# Fitting a minibinder to a ferredoxin surface

How can a small helical protein bind a surface that sets acidic side chains beside exposed hydrophobic ones? Every polar group it covers gives up water and needs a partner in exchange. The target here is the ferredoxin subunit of a bifunctional 3-phenylpropionate/cinnamic acid dioxygenase from a Deltaproteobacteria bacterium. All structures and binding effects below are computed, not measured.

Target sequence: MLIKACRTDQLKPGEALRLNMTPPVAVYRLNDGYYATEDTCTHAQASLAAGDIDLEECTVECPYHASLFDIRTGHVLSLPASRPLKTYPVKVVDNEVFVEVS

Starting binder, 73 residues: MSKKEEKKKRKKLLKKAKKKFPDVPDLILLTIVRRSVRYKNEEETDAYIEIMKQGKDIEQQKKLLEYIESLLN

A model of the two together, with the target as the first chain:
């Protein structure tokens, strides 16, 4: 199932948005495209879409306790989070960004 | 310190730490380096708790922390 996240011009490189669904999903724009992960940090109830993105390293830092995640793989790079993020395929069709859920 | 300067400092420290402690996993190295640069005077955090849970060599981790702090002074 595809969920429309945004249009391509609504998200600049280094920005993210939160899809308000259950569970919520963060969509990120990096220099090489769009990526999606679960939005809730695996350590605490923090939104990763509100986190600090590093475009060079392709990472997001959780705003609460600074857990660091690889946006493209969901892997934890820095504690205290220890469980990786679930990731979702992203498709771009005619300037619309879709996240594939389930 | 700016986020850009902080990042540059962390990269330099991580490179030195990897060279000095080649057997410490990258997850632990990066956690300690990031915490030391960003939160030098911060209270004990959940990150240190998780390090202790995953750490099998407490003495090596203490030596790593002392080394990083020596480079920051």
């Amino acid at each position: 199932m595809l969920i429309k996240a945004c249009r391509t011009d609504q998200l600049k490189p280094g920005e993210a948005l939160r899809l308000n669904m259950t569970p919520p999903v963060a969509v990120y724009r990096l220099n090489d495209g769009y990526y999606a992960t679960e939005d809730t940090c695996t350590h605490a109830q923090a939104s990763l879409a509100a986190g600090d993105i590093d475009l060079e390293e392709c990472t997001v830092e959780c705003p609460y306790h600074a857990s660091l995640f690889d946006i493209r793989t969901g892997h934890v790079l820095s504690l205290p989070a220890s469980r990786p993020l679930k990731t979702y395929p992203v498709k771009v069709v005619d300037n619309e960004v879709f996240v594939e859920v389930s | 310190m700016s986020k850009k300067e902080e990042k540059k400092k962390r990269k330099k420290l991580l490179k030195k730490a990897k060279k000095k402690f080649p057997d410490v996993p990258d997850l632990i190295l990066l956690t300690i380096v990031r915490r030391s640069v960003r939160y030098k005077n911060e209270e004990e955090t959940d990150a240190y708790i998780e390090i202790m849970k995953q750490g099998k060599d407490i003495e090596q981790q203490k030596k790593l922390l002392e080394y990083i702090e020596s480079l920051l002074n």

Each design makes its swaps in the working design, the best binder so far, and is compared with it.

## Design 1

What is the predicted binding outcome of p.Gln54Arg? No meaningful shift. In binder helix 3, Gln54 only grazes target Leu79 and Ser82. Arginine rests against Leu79, but the added contact brings no evident benefit, and the swap is dropped.

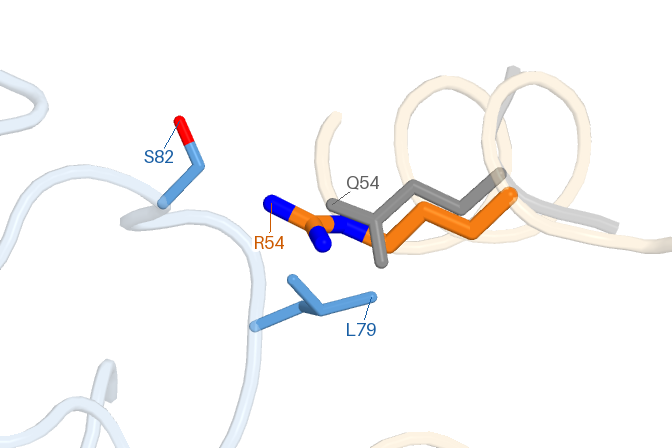
p.Gln54Arg beside target Leu79 and Ser82, with the old side chain gray, the new one orange and target residues blue. The close-ups each come from a single predicted structure, whose polar contacts are dashed; only those that persist from model to model count as bonds in the text.

## Design 2

Is p.Arg34Phe predicted to raise, lower or preserve binding? It lowers it. From binder helix 2, Arg34 forms a salt bridge with target Glu61, hydrogen-bonds to Ser78 and the Ala66 backbone, and lies against Leu68. Phenylalanine can supply none of those polar bonds, which probably explains why no reliable pose emerges. Arginine stays.

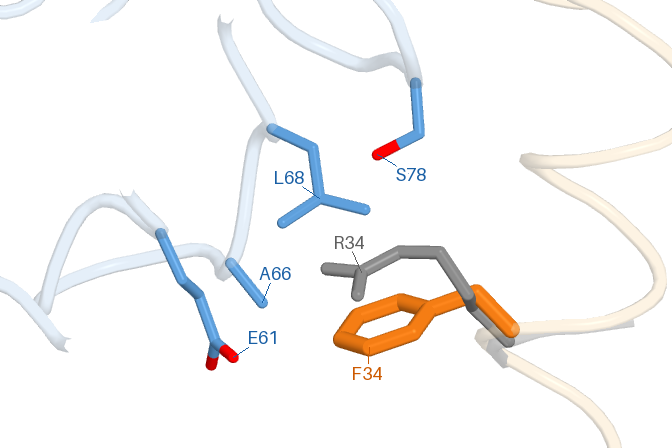
p.Arg34Phe with target Glu61, Ala66, Leu68 and Ser78.

## Design 3

Does p.Lys7Glu + p.Ala47Pro compromise predicted recognition? Yes, and the pair is discarded. Lys7, in binder helix 1, pairs with target Asp54 and Glu56, which glutamate would repel. Binder Ala47 only brushes target Leu79 and Pro80, but proline could distort helix 3. The placement becomes uncertain, and either swap could be responsible.

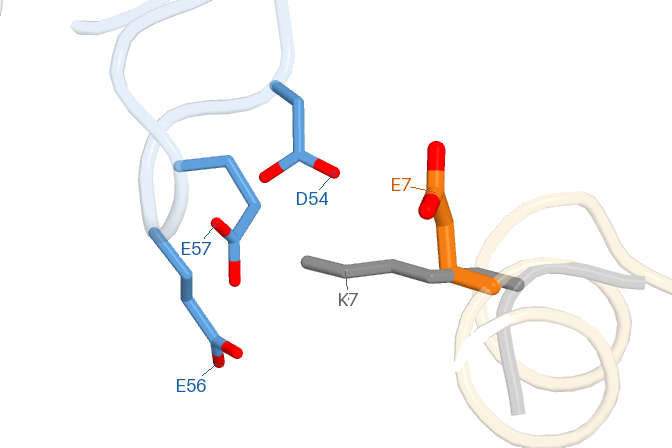
p.Lys7Glu near target Asp54, Glu56 and Glu57.

## Design 4

True or false: relative to the working design, p.Lys3Asp + p.Arg34Lys should favor binding. False; it is predicted to disfavor binding. Aspartate puts a negative charge where binder Lys3 pairs with target Asp52. Lysine at 34 keeps the charge but lacks arginine's broad hydrogen-bonding group. With no dependable pose, their effects cannot be separated, and neither is kept.

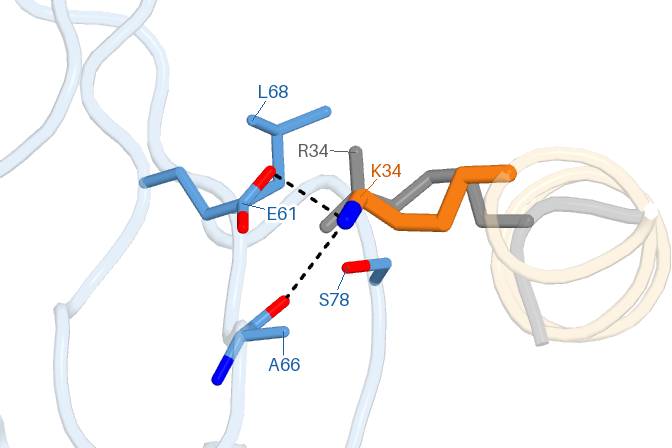
p.Arg34Lys with target Glu61, Ala66, Leu68 and Ser78.

## Design 5

What happens to modelled binding with p.Arg35Gln + p.Glu50Asp? It barely shifts. Binder Arg35 skims target His65 and Ala66, whereas glutamine hydrogen-bonds to the His65 backbone. The shorter Asp50 gives up Glu50's packing on target Leu79 and Pro80. Gains and losses may cancel, and the working design stands.

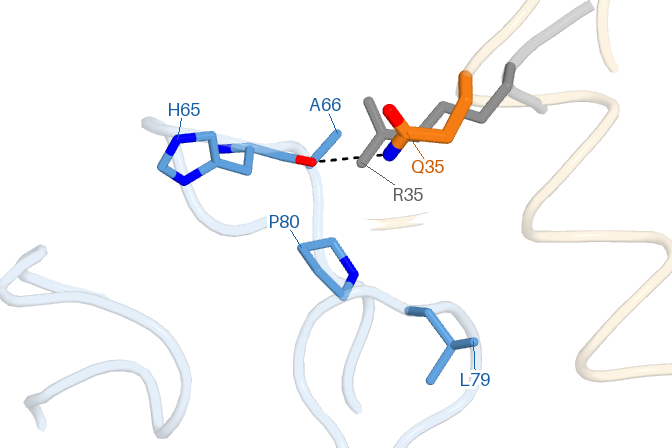
p.Arg35Gln with target His65, Ala66, Leu79 and Pro80.

## Design 6

Indicate whether p.Asp46Glu raises, lowers or preserves predicted binding. It preserves it. In binder helix 3, Asp46 hydrogen-bonds to target His43 and touches Pro80, while the longer glutamate leans on target His65 instead. The two arrangements seem comparable, and aspartate remains.

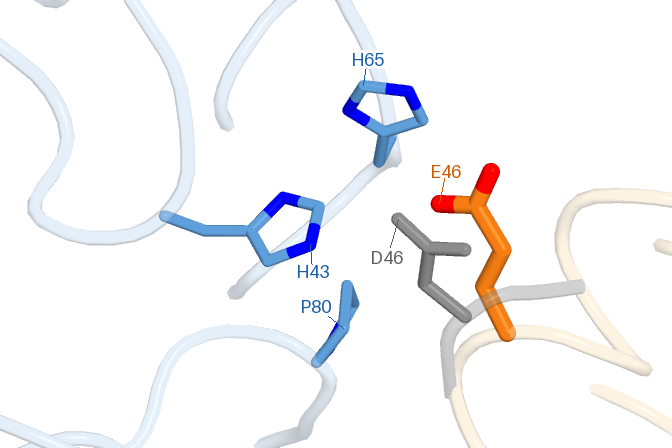
p.Asp46Glu near target His43, His65 and Pro80.

## Design 7

Is recognition expected to suffer with p.Leu30Phe + p.Thr31Pro? Yes, severely. Binder Leu30 sits against target Leu77, and binder Thr31 both packs on target Leu79 and hydrogen-bonds to its backbone. Phenylalanine may crowd the contact, while proline removes the hydroxyl and could kink helix 2. No credible pose results, and both are dropped.

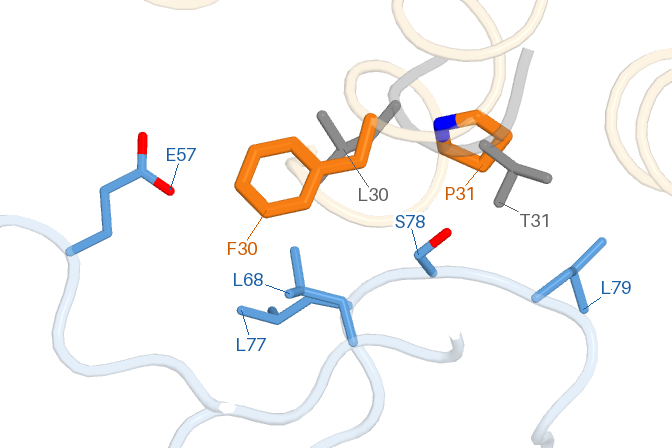
p.Leu30Phe + p.Thr31Pro with target Leu68, Leu77, Ser78 and Leu79.

## Design 8

True or false: p.Lys7Leu should bind better than the working design. False; predicted binding falls. Leucine cannot replace binder Lys7's salt bridges to target Asp54 and Glu56, and the pose becomes unreliable. Since leucine is neutral and suits helices, losing the positive charge appears sufficient to do harm. Lysine stays.

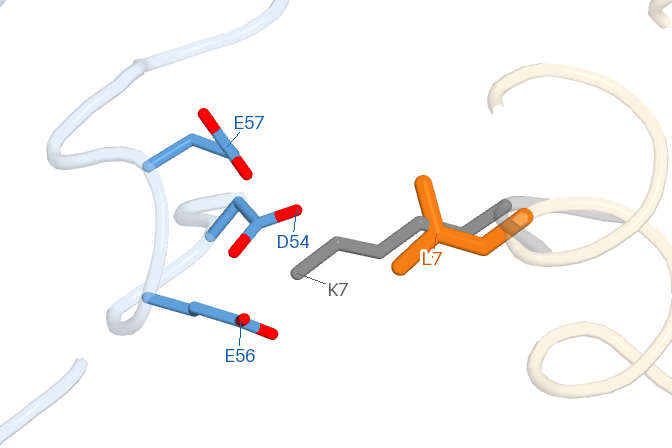
p.Lys7Leu near target Asp54, Glu56 and Glu57.

## Design 9

What is the computed binding outcome of p.Lys3Glu? A reduction. Binder Lys3 bridges to target Asp52, and its replacement leaves no trustworthy pose. Attraction has presumably become repulsion, as it may have with aspartate in design 4. The swap is discarded.

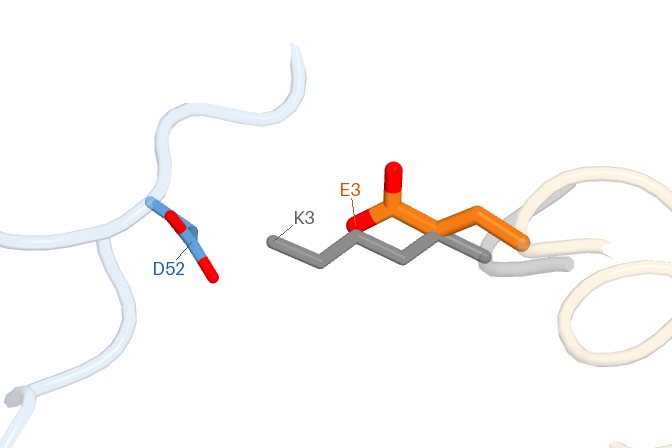
p.Lys3Glu beside target Asp52.

## Design 10

Should p.Thr31Lys + p.Arg35Ser raise, lower or preserve binding? It sharply lowers predicted binding, and neither swap is kept. The binder finds no convincing placement. Long, charged lysine seems a poor substitute for Thr31 against target Leu79, and Arg35 has only glancing contacts to lose. That casts suspicion on position 31, although neither swap is tested alone.

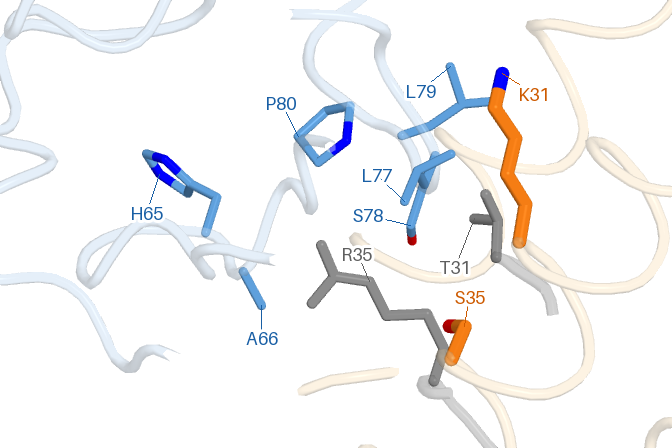
p.Thr31Lys + p.Arg35Ser laid onto the earlier pose, with target His65, Ala66, Leu77 and Leu79.

## Design 11

Does p.Arg35Tyr compromise predicted recognition? No, recognition improves greatly, and this becomes the working design. Tyrosine turns a glancing contact into a hydrogen bond with the target His65 backbone. Binder helix 4 also gains contacts: Ile58 packs on target Leu79 and Ser82, and Lys62 hydrogen-bonds to Ser82. Binder Arg34 loses its packing on target Ser78.

Glutamine also bonds to that backbone in design 5, without a net gain, so the bond alone may not be the explanation. The rigid ring may help seat the binder so that helix 4 engages.

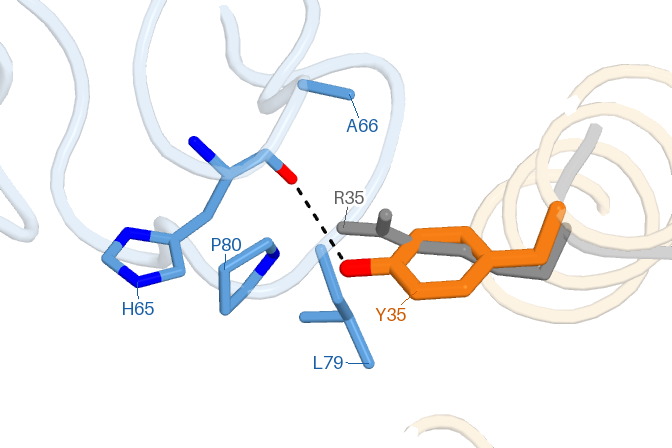
p.Arg35Tyr with target His65, Ala66, Leu79 and Pro80.

## Design 12

True or false: p.Leu65Ala is expected to favor binding. False; predicted binding weakens. In the working design, Leu65 of binder helix 4 covers target Leu79 and Pro80, while alanine holds no lasting contact. The binder shifts, and its Ile58 and Lys62 lose their new contacts. Added packing by binder Arg34 and Glu50 apparently cannot compensate, so leucine stays.

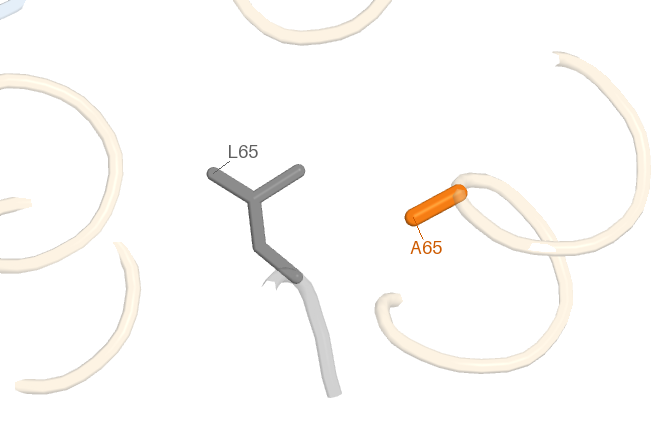
p.Leu65Ala, with the old binder laid onto the new pose and no target residue close enough to draw.

## Design 13

What is the predicted binding outcome of p.Glu6Arg + p.Leu30Val? A large improvement, and both swaps enter the working design. Neither side chain at binder position 6 touches the target steadily. Val30 only grazes target Leu77, where leucine packs, and binder Arg38 gains contact with target Ala66.

These contacts do not explain so large a gain. Arginine may suit the acidic surface from a distance, or valine may let helix 2 settle, but neither can be credited alone.

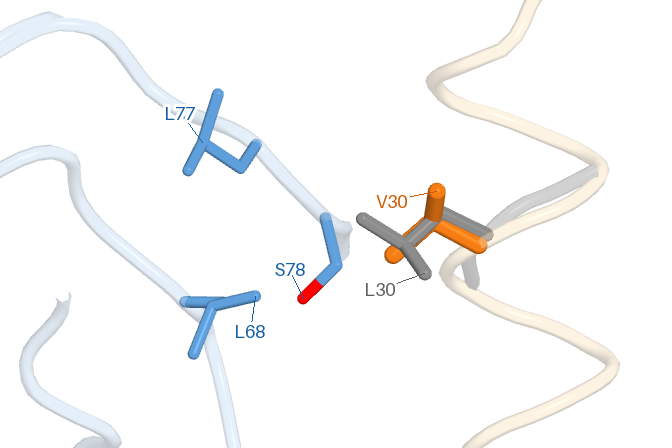
p.Leu30Val with target Leu68, Leu77 and Ser78.

## Design 14

Indicate whether p.Leu27Met raises, lowers or preserves modelled binding. It preserves it. In binder helix 2, Leu27 lies across target Leu77, Ser78 and Leu79. Methionine keeps the last two contacts, and binder Lys3 gains a hydrogen bond to the target Ile53 backbone. Another sizeable nonpolar side chain seems adequate, but the swap is not adopted.

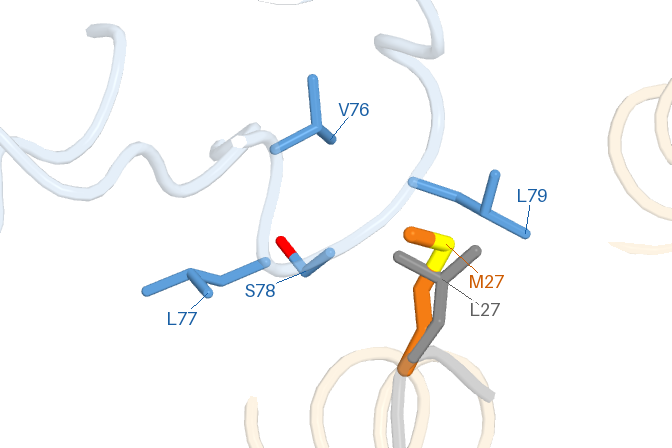
p.Leu27Met with target Val76, Leu77, Ser78 and Leu79.

## Design 15

Does p.Leu65Ser compromise recognition in the model? Yes, heavily, and it is discarded. Serine loses binder Leu65's hold on target Leu79 and Pro80. The pose moves, and although binder Ile51 now reaches target Leu79, Ile58 lets go of it. Together with the alanine result, this suggests that position 65 needs hydrophobic bulk.

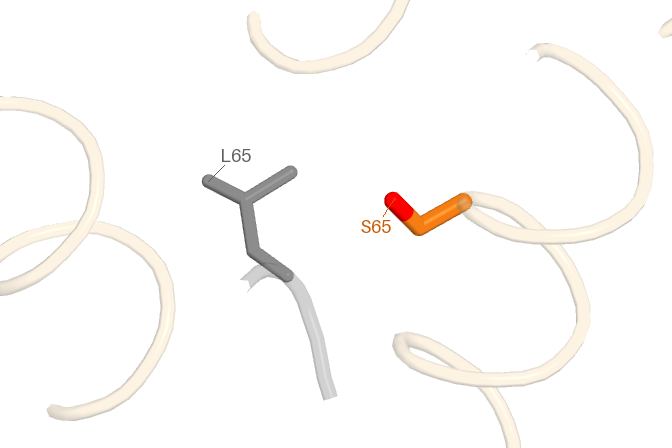
p.Leu65Ser, with the old binder laid onto the new pose and no target residue near enough to show.

## Design 16

True or false: relative to the working design, p.Lys7Arg + p.Lys11Met should favor binding. False; the prediction worsens, and both lysines stay. Binder Arg7 still pairs with target Asp54 but merely packs against Glu56, and Met11 loses Lys11's bridge to that same glutamate. Binder Arg10 gains a bridge to Asp54, but leaving Glu56 unpaired plausibly costs more. The swaps' separate shares are unknown.

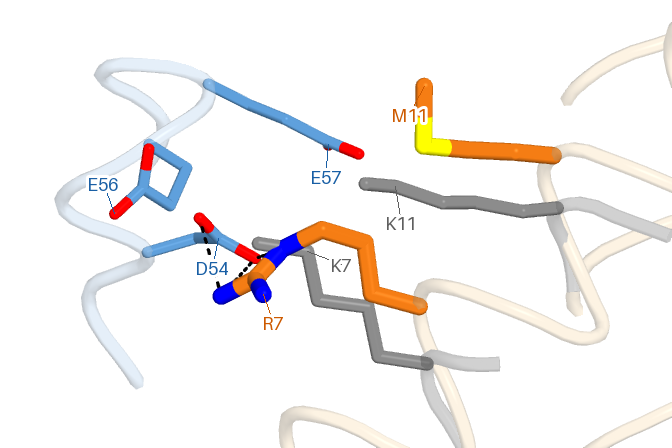
p.Lys7Arg + p.Lys11Met near target Asp54, Glu56 and Glu57.

## Design 17

What does p.Leu27Asn do to predicted binding? It reduces it, so leucine stays. Asparagine only skims target Leu77, Ser78 and Leu79, where leucine packs, and binder Arg38 loses its salt bridge to target Glu61. Since methionine is tolerated, the likely problem is a shorter, polar side chain facing a largely nonpolar loop.

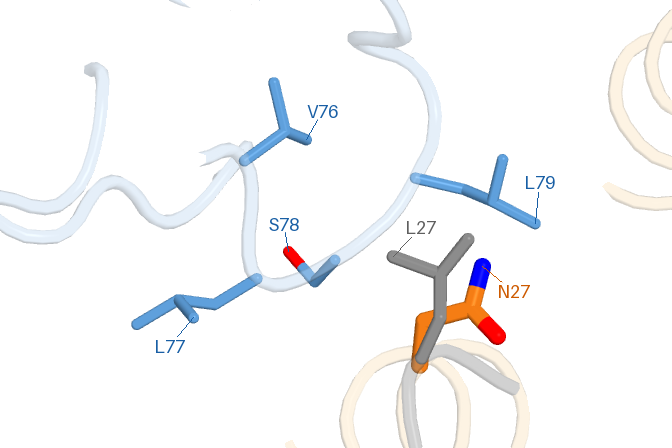
p.Leu27Asn with target Val76, Leu77, Ser78 and Leu79.

## What this target wants

The best binder overall is design 13, carrying p.Glu6Arg + p.Leu30Val + p.Arg35Tyr. It is predicted to bind far better than the starting binder, with a confidently modelled interface.

Final sequence: MSKKERKKKRKKLLKKAKKKFPDVPDLILVTIVRYSVRYKNEEETDAYIEIMKQGKDIEQQKKLLEYIESLLN

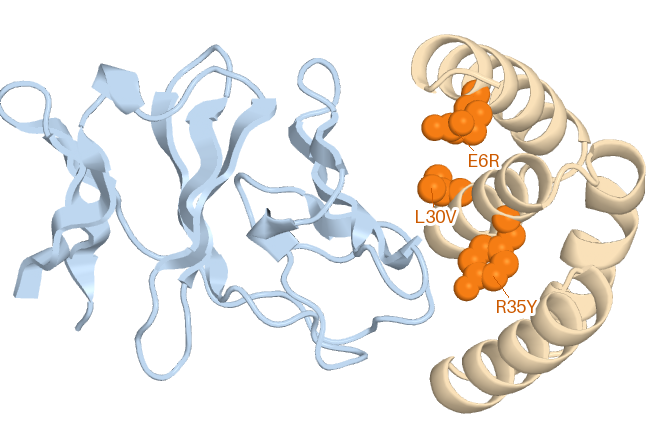
The final complex, with the target pale blue, the binder pale orange and side chains that differ from the start as orange spheres.

The predictions favor positive charge facing the target's acids: binder Lys3 at target Asp52, Lys7 and Lys11 at Asp54 and Glu56, and Arg34 and Arg38 at Glu61. They also favor hydrophobic cover for the target loop from Leu77 to Pro80, supplied by binder Leu27 (or methionine), Ile58 and Leu65. Binder Thr31 and Tyr35 hydrogen-bond to the target backbone at Leu79 and His65, and binder Lys62 bonds to target Ser82. Binder Arg6 and Val30 are favored as a pair, while the swaps at 46 and 54 change little.

The predictions disfavor acids at binder position 3, loss of charge at 7, phenylalanine at 34, asparagine at 27 and small side chains at 65. On the weaker evidence of paired swaps, they also argue against replacing Thr31 or Lys11, or putting proline into the interface helices.